The target is a DUF411 domain-containing protein from Burkholderiales.

Target sequence: MLRVGRAMAAGGVAWGLGAWPGWVGAQQRPQVEIWKGPSCECCHDWMAHLRRHGLDIGPVHDEGNTEARQRLGIPLRLGSCHTGWVMGYALEGHVPAEDVWRLLRERPDAAGLAVPGMPVGSPGMDGAAYQGRRDPFAVLLVDRQGRTRVWRQVG

Starting binder sequence: DLDNFEFDSDNPNVVLTDWNMLKGYYLKHGANSKKGKKRFKRQKKKFKKKIKTFDKEDQEILRSHIQ

All structures here are computed rather than measured, as is every verdict on whether a substitution strengthens, weakens or preserves binding.

Does the design that changes the binder's histidine 65 to phenylalanine retain less affinity than the starting sequence?

Prediction: No, it should hold more. His65, in the binder's third helix, hydrogen bonds to the backbone of target Arg77 and rests against Gly79. Phe65 gives up that bond but lies against both residues and also reaches target Pro116 and Gly117. Proline and glycine offer surfaces a flat, nonpolar ring can cover, which may outweigh the lost bond. This design becomes the parent sequence, on which further substitutions are made.

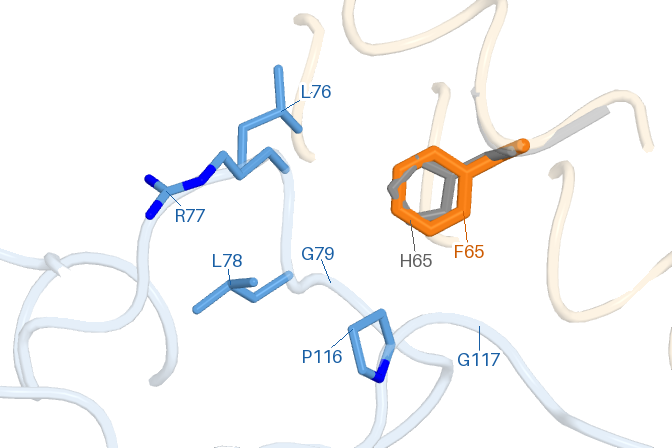
Histidine 65 to phenylalanine near target Arg77, Gly79, Pro116 and Gly117, with the old side chain gray, the new one orange and target residues blue. The close-ups each come from a single predicted structure, whose polar contacts are dashed; only those that persist from model to model count as bonds in the text.

Does changing lysine 28 to phenylalanine improve the fit with the target?

Prediction: No, binding is expected to stay about the same. Lys28, in the binder's first helix, forms salt bridges with target Glu41 and Asp45 and touches Ala129 and Tyr130. Phe28 keeps only packing with Glu41 and Tyr130. Binder Leu27 also leaves target Val120, and binder His29 loses its hydrogen bond to Glu41. The ring's packing may offset these losses, though the contacts do not show how. The parent sequence keeps Lys28.

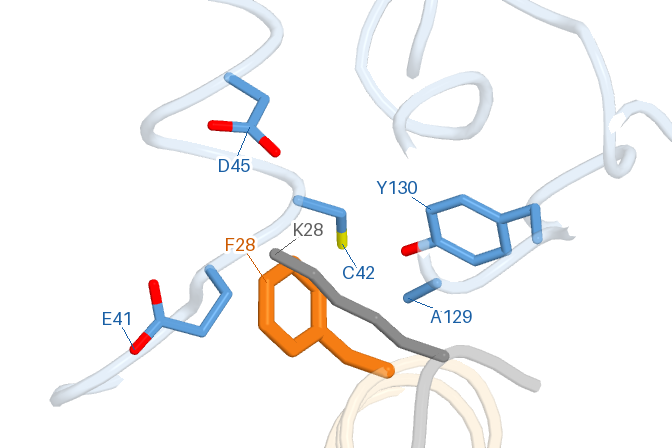
Lysine 28 to phenylalanine near target Glu41, Asp45, Ala129 and Tyr130.

Would the binder bind better or worse after changing asparagine 13 to glutamate?

Prediction: Better, as modelled. Asn13, in the first helix, hydrogen bonds to target Arg69 and touches Gln70 and Leu76. Glu13 keeps that packing, adds target Thr66, and engages Arg69 through both a salt bridge and a backbone hydrogen bond. Placing a negative charge beside the arginine is the likely benefit. Along the helix, binder Thr17 and Met21 gain contact with target Cys81 and Cys40, respectively, while binder Lys23 and Phe65 lose touch with Met118 and Gly79. The parent sequence now carries both Glu13 and Phe65.

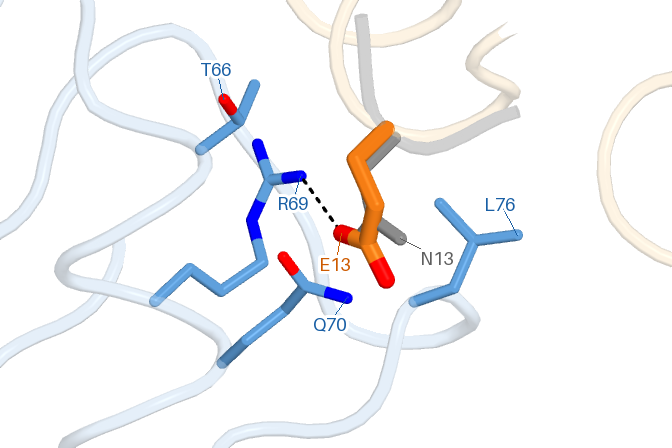
Asparagine 13 to glutamate near target Thr66, Arg69, Gln70 and Leu76.

Could changing phenylalanine 65 to arginine weaken the interaction?

Prediction: Yes, it likely weakens it greatly. Arg65 hydrogen bonds to the backbone of target Arg77 and Gly79, but the ring's packing on Arg77, Pro116 and Gly117 disappears. Binder Thr17 and Met21 also lose their cysteine contacts. Taken with the histidine result, this suggests that covering the patch matters more than bonding to its backbone. Phe65 stays.

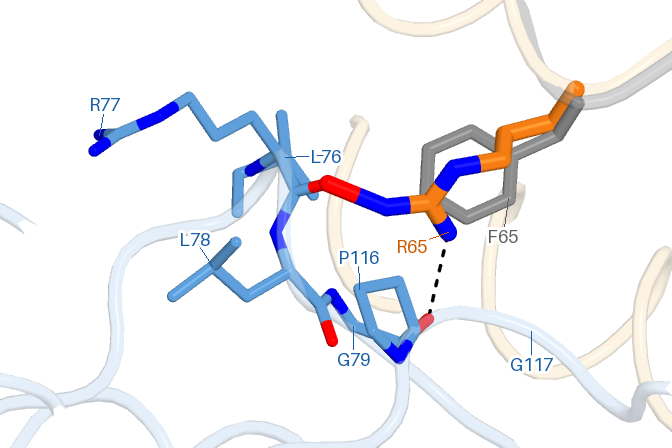
Phenylalanine 65 to arginine near target Arg77, Gly79, Pro116 and Gly117.

Does the glutamate 13 to methionine design retain less affinity than the parent sequence?

Prediction: Yes, it should retain less. Met13 still lies against target Thr66, Gln70 and Leu76 and keeps the backbone hydrogen bond to Arg69. Being neutral, however, it can only pack against the arginine where glutamate forms a salt bridge. With so much else preserved, the missing charge is the probable cause. Glu13 stays.

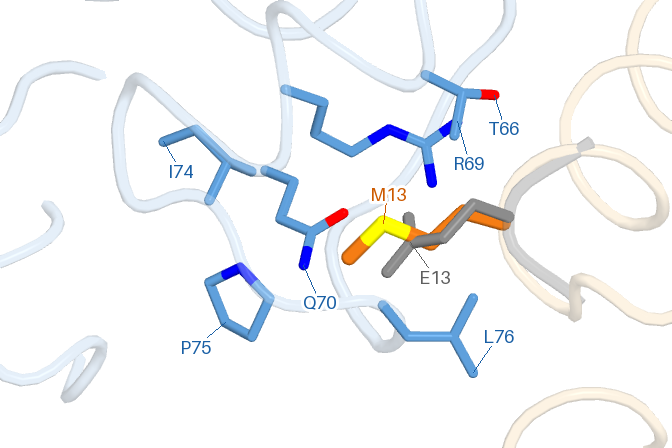
Glutamate 13 to methionine near target Thr66, Arg69, Gln70 and Leu76.

Does changing lysine 28 to histidine make the interface more complementary?

Prediction: No, computed binding worsens. His28 touches target Glu41 and hydrogen bonds to Tyr130, but this shorter, mostly neutral side chain forms no salt bridge with Glu41 or Asp45. Since phenylalanine gives up those bridges in the earlier parent without an evident penalty, charge alone may not explain the decline. Changes farther along the helix could contribute: binder Glu13 leaves target Thr66, and binder Thr17 trades Asn65 and Cys81 for a bond to Thr66. The substitution is dropped.

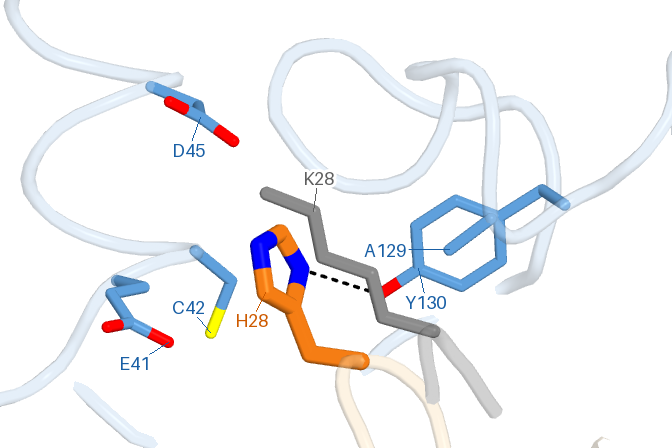
Lysine 28 to histidine near target Glu41, Asp45, Ala129 and Tyr130.

Would changing threonine 17 to valine leave the binder binding better or worse?

Prediction: Much worse, by the calculation. Thr17, in the first helix, hydrogen bonds to target Asn65 and Arg69 and sits against Cys81. Val17 has nearly the same shape but a methyl in place of the hydroxyl, and it only grazes target Asn65, Thr66 and Ser80. Binder Val14 also loses target Thr66, and binder Asn20 loses its bond to the Ser80 backbone. The hydroxyl appears to anchor this stretch of helix, and Thr17 is kept.

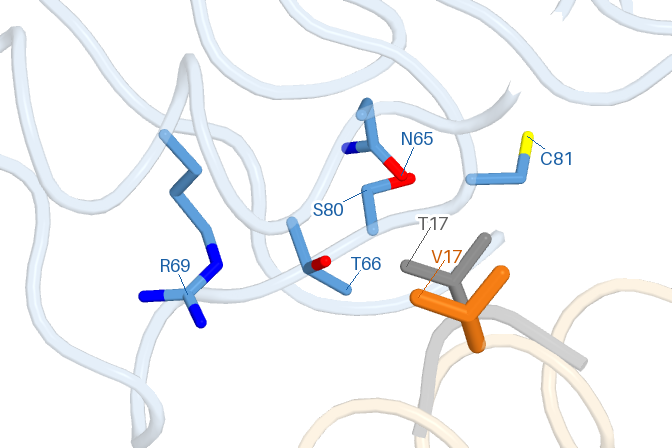
Threonine 17 to valine near target Asn65, Thr66, Arg69, Ser80 and Cys81.

Could changing phenylalanine 65 to leucine loosen the binder's hold?

Prediction: Yes, it is expected to loosen it considerably. Leu65 still touches target Arg77 but no longer reaches Pro116 or Gly117. Binder Thr17 loses target Cys81, and binder Met21 loses Gly37 and Cys40. A nonpolar side chain is apparently not enough here; the reach and flat face of the ring seem to count. Phe65 remains.

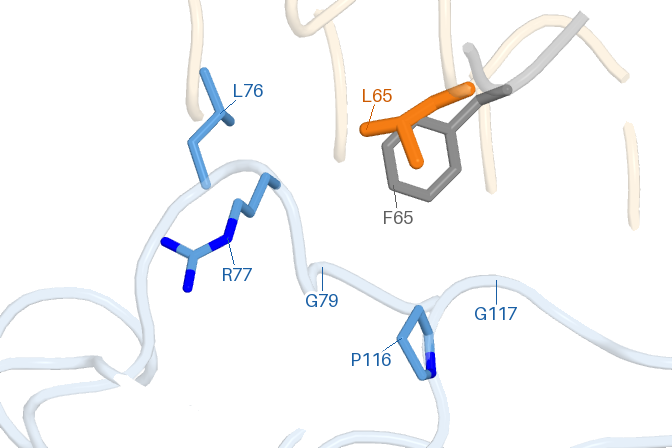
Phenylalanine 65 to leucine near target Arg77, Pro116 and Gly117.

Does the lysine 28 to arginine design have less affinity than the parent sequence?

Prediction: Yes, its modelled affinity is lower. Arg28 preserves the salt bridges with target Glu41 and Asp45 and the packing on Tyr130, losing only Ala129. Farther away, binder Asn20 loses its bonds to the backbone of target Gly79 and Ser80, and binder Thr17 leaves Cys81. The bulkier charged group may seat the helix differently, so matching the charge does not guarantee the same fit. Lys28 remains.

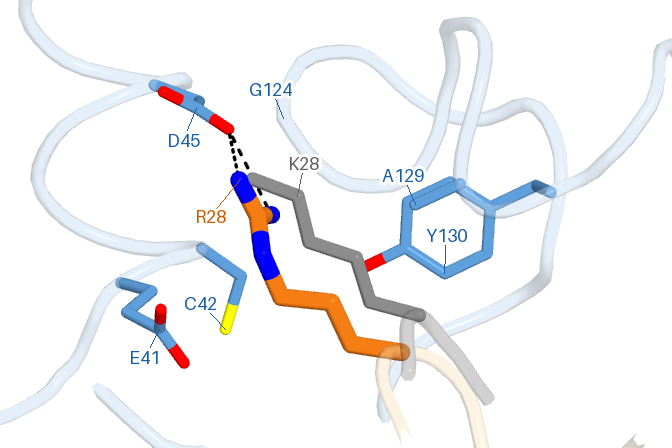
Lysine 28 to arginine near target Glu41, Asp45, Ala129 and Tyr130.

Does changing proline 12 to phenylalanine improve complementarity with the target?

Prediction: No, binding is expected to worsen sharply. Pro12, early in the first helix, rests on target Leu76. With Phe12 the binder shifts on the target, and the new ring merely brushes Thr66. Neighboring binder Glu13 loses its salt bridge with target Arg69 and its contacts with Gln70 and Leu76. The large ring probably cannot take the compact proline's place without moving the helix. The parent sequence is unchanged.

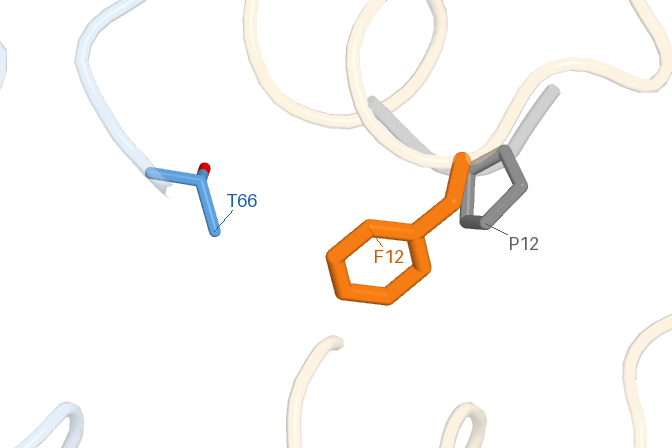
Proline 12 to phenylalanine near target Thr66, with the old binder laid onto the new pose.

Would the binder fare better or worse after changing proline 12 to tyrosine?

Prediction: Far worse, in the model. The binder cannot be placed reliably on the target, so nothing can be said about what replaces the proline's contact with target Leu76. The result agrees with the idea that a bulky aromatic ring suits this position poorly. Pro12 stays.

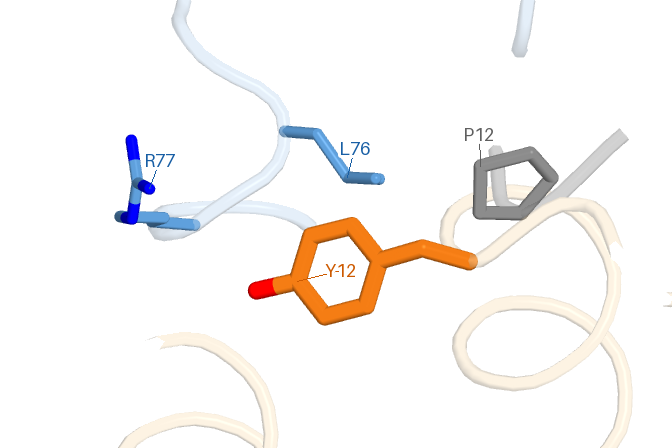
Proline 12 to tyrosine near target Leu76 and Arg77.

Could changing asparagine 32 to valine weaken binding?

Prediction: Yes, it likely does. Asn32 sits in a binder loop after the first helix and makes only glancing contact with target Ala129 and Gln131. Val32 packs against Gln131, while distant binder Asn20 loses its bond to the target Ser80 backbone. The local contacts do not explain the decline, though a branched valine may suit the loop less well than asparagine. The substitution is not kept.

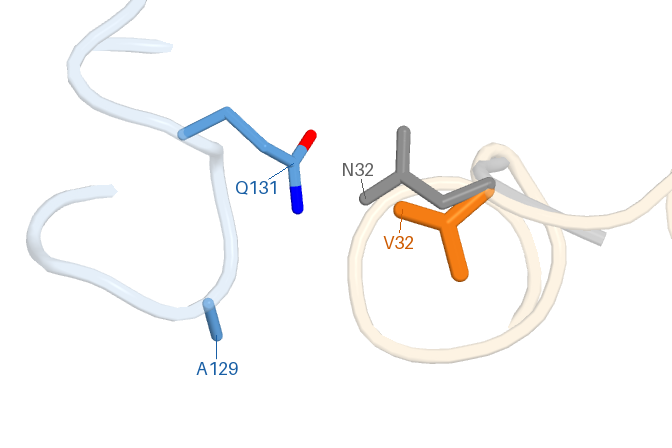
Asparagine 32 to valine near target Ala129 and Gln131.

Does the proline 12 to serine design retain less affinity than the parent sequence?

Prediction: Yes, it is computed to retain less, though the loss is milder than with the aromatic rings. Small, polar Ser12 scarcely reaches target Leu76, and binder Asn20 again loses its bond to the Ser80 backbone. Proline seems to supply a nonpolar contact of suitable size, and its rigidity may also steady the start of the helix. Pro12 is retained.

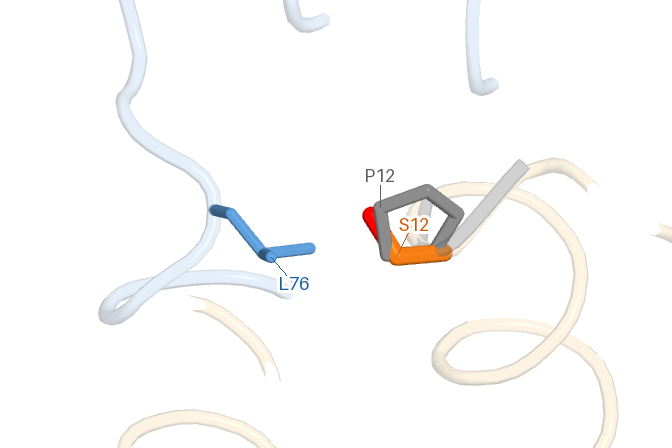
Proline 12 to serine near target Leu76.

Does changing glycine 24 to lysine give a better match to the target surface?

Prediction: No, binding should worsen greatly. Gly24, in the first helix, lies just within reach of target Met118, Met125 and Tyr130. With Lys24, no dependable binding arrangement emerges. A plausible reading is that glycine lets the helix pass close to this largely nonpolar surface, leaving little room for a long, charged side chain. Gly24 stays.

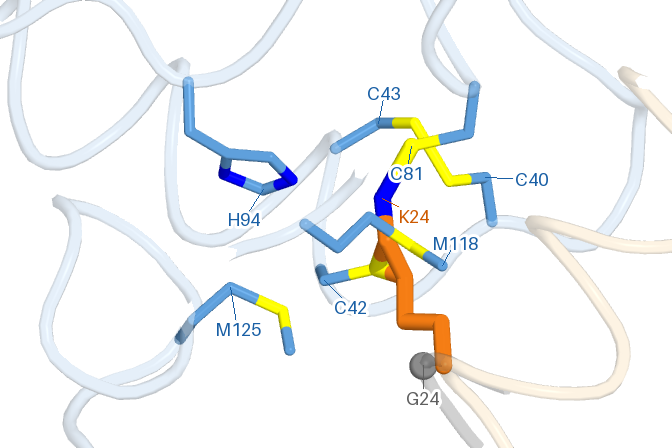
Glycine 24 to lysine near target Cys40, Cys81, His94, Met118 and Met125.

Would binding be better or worse after changing glutamate 13 to tyrosine?

Prediction: Much worse, as computed. Tyr13 packs against target Thr66, Arg69, Gln70 and Leu76, keeps the backbone hydrogen bond to Arg69, and adds a bond to the Leu76 backbone. Like methionine, it lacks the salt bridge. Its larger penalty may reflect the bulk of a rigid ring, though the contacts alone do not account for it. Glu13 remains.

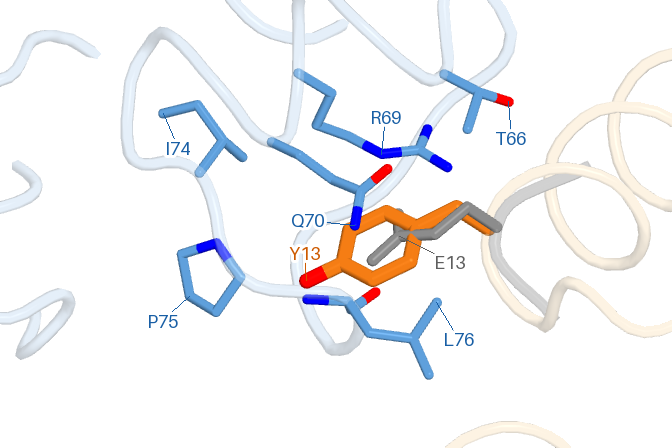
Glutamate 13 to tyrosine near target Thr66, Arg69, Gln70 and Leu76.

Could changing glutamate 13 to valine weaken the interaction?

Prediction: Yes, it likely weakens it severely. The modelled complex is too uncertain for its contacts to be read. Valine is short and uncharged, so it cannot reproduce the salt bridge with target Arg69, and its branching is less favorable in a helix. The parent sequence keeps Glu13.

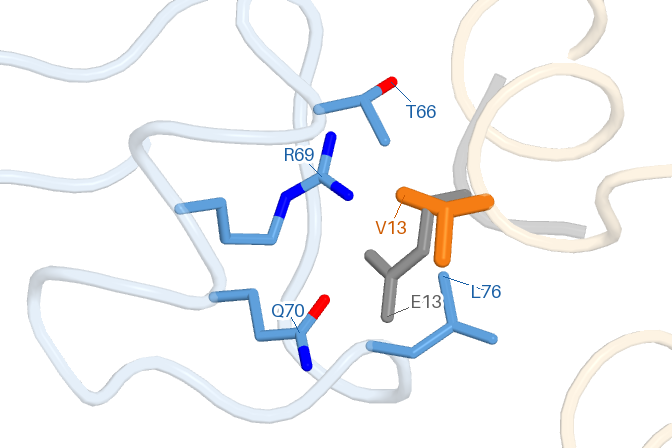
Glutamate 13 to valine near target Thr66, Arg69, Gln70 and Leu76.

The best design overall combines histidine 65 to phenylalanine with asparagine 13 to glutamate. It is predicted to bind far better than the starting sequence, with a confidently modelled interface.

Final binder sequence: DLDNFEFDSDNPEVVLTDWNMLKGYYLKHGANSKKGKKRFKRQKKKFKKKIKTFDKEDQEILRSFIQ

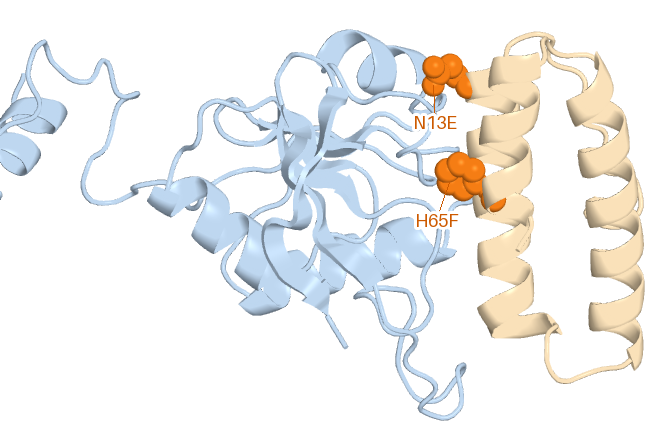
The final complex, with the target pale blue, the binder pale orange and the substituted side chains Glu13 and Phe65 as orange spheres.

What does this target want from a binder?

The predictions favor a closely seated first helix, with a negative charge at binder position 13 and a hydroxyl at 17, both engaging target Arg69. They also favor compact Pro12 against target Leu76, glycine at 24, and a flat, nonpolar ring at 65 covering target Arg77, Pro116 and Gly117. Lysine suits position 28, beside target Glu41 and Asp45, although phenylalanine does about as well in an earlier parent. Binder Asn20 bonds to the backbone of target Gly79 and Ser80, and binder Leu16, Met21, Leu27 and Ile61 add nonpolar packing, but these positions are untested.

The predictions argue most strongly against aromatic rings at 12, tyrosine or valine at 13, valine at 17, lysine at 24, and arginine or leucine at 65. Serine at 12, methionine at 13, histidine or arginine at 28 and valine at 32 carry smaller expected losses. Throughout, a new contact is a poor guide on its own, because it can come at the expense of others along the helix.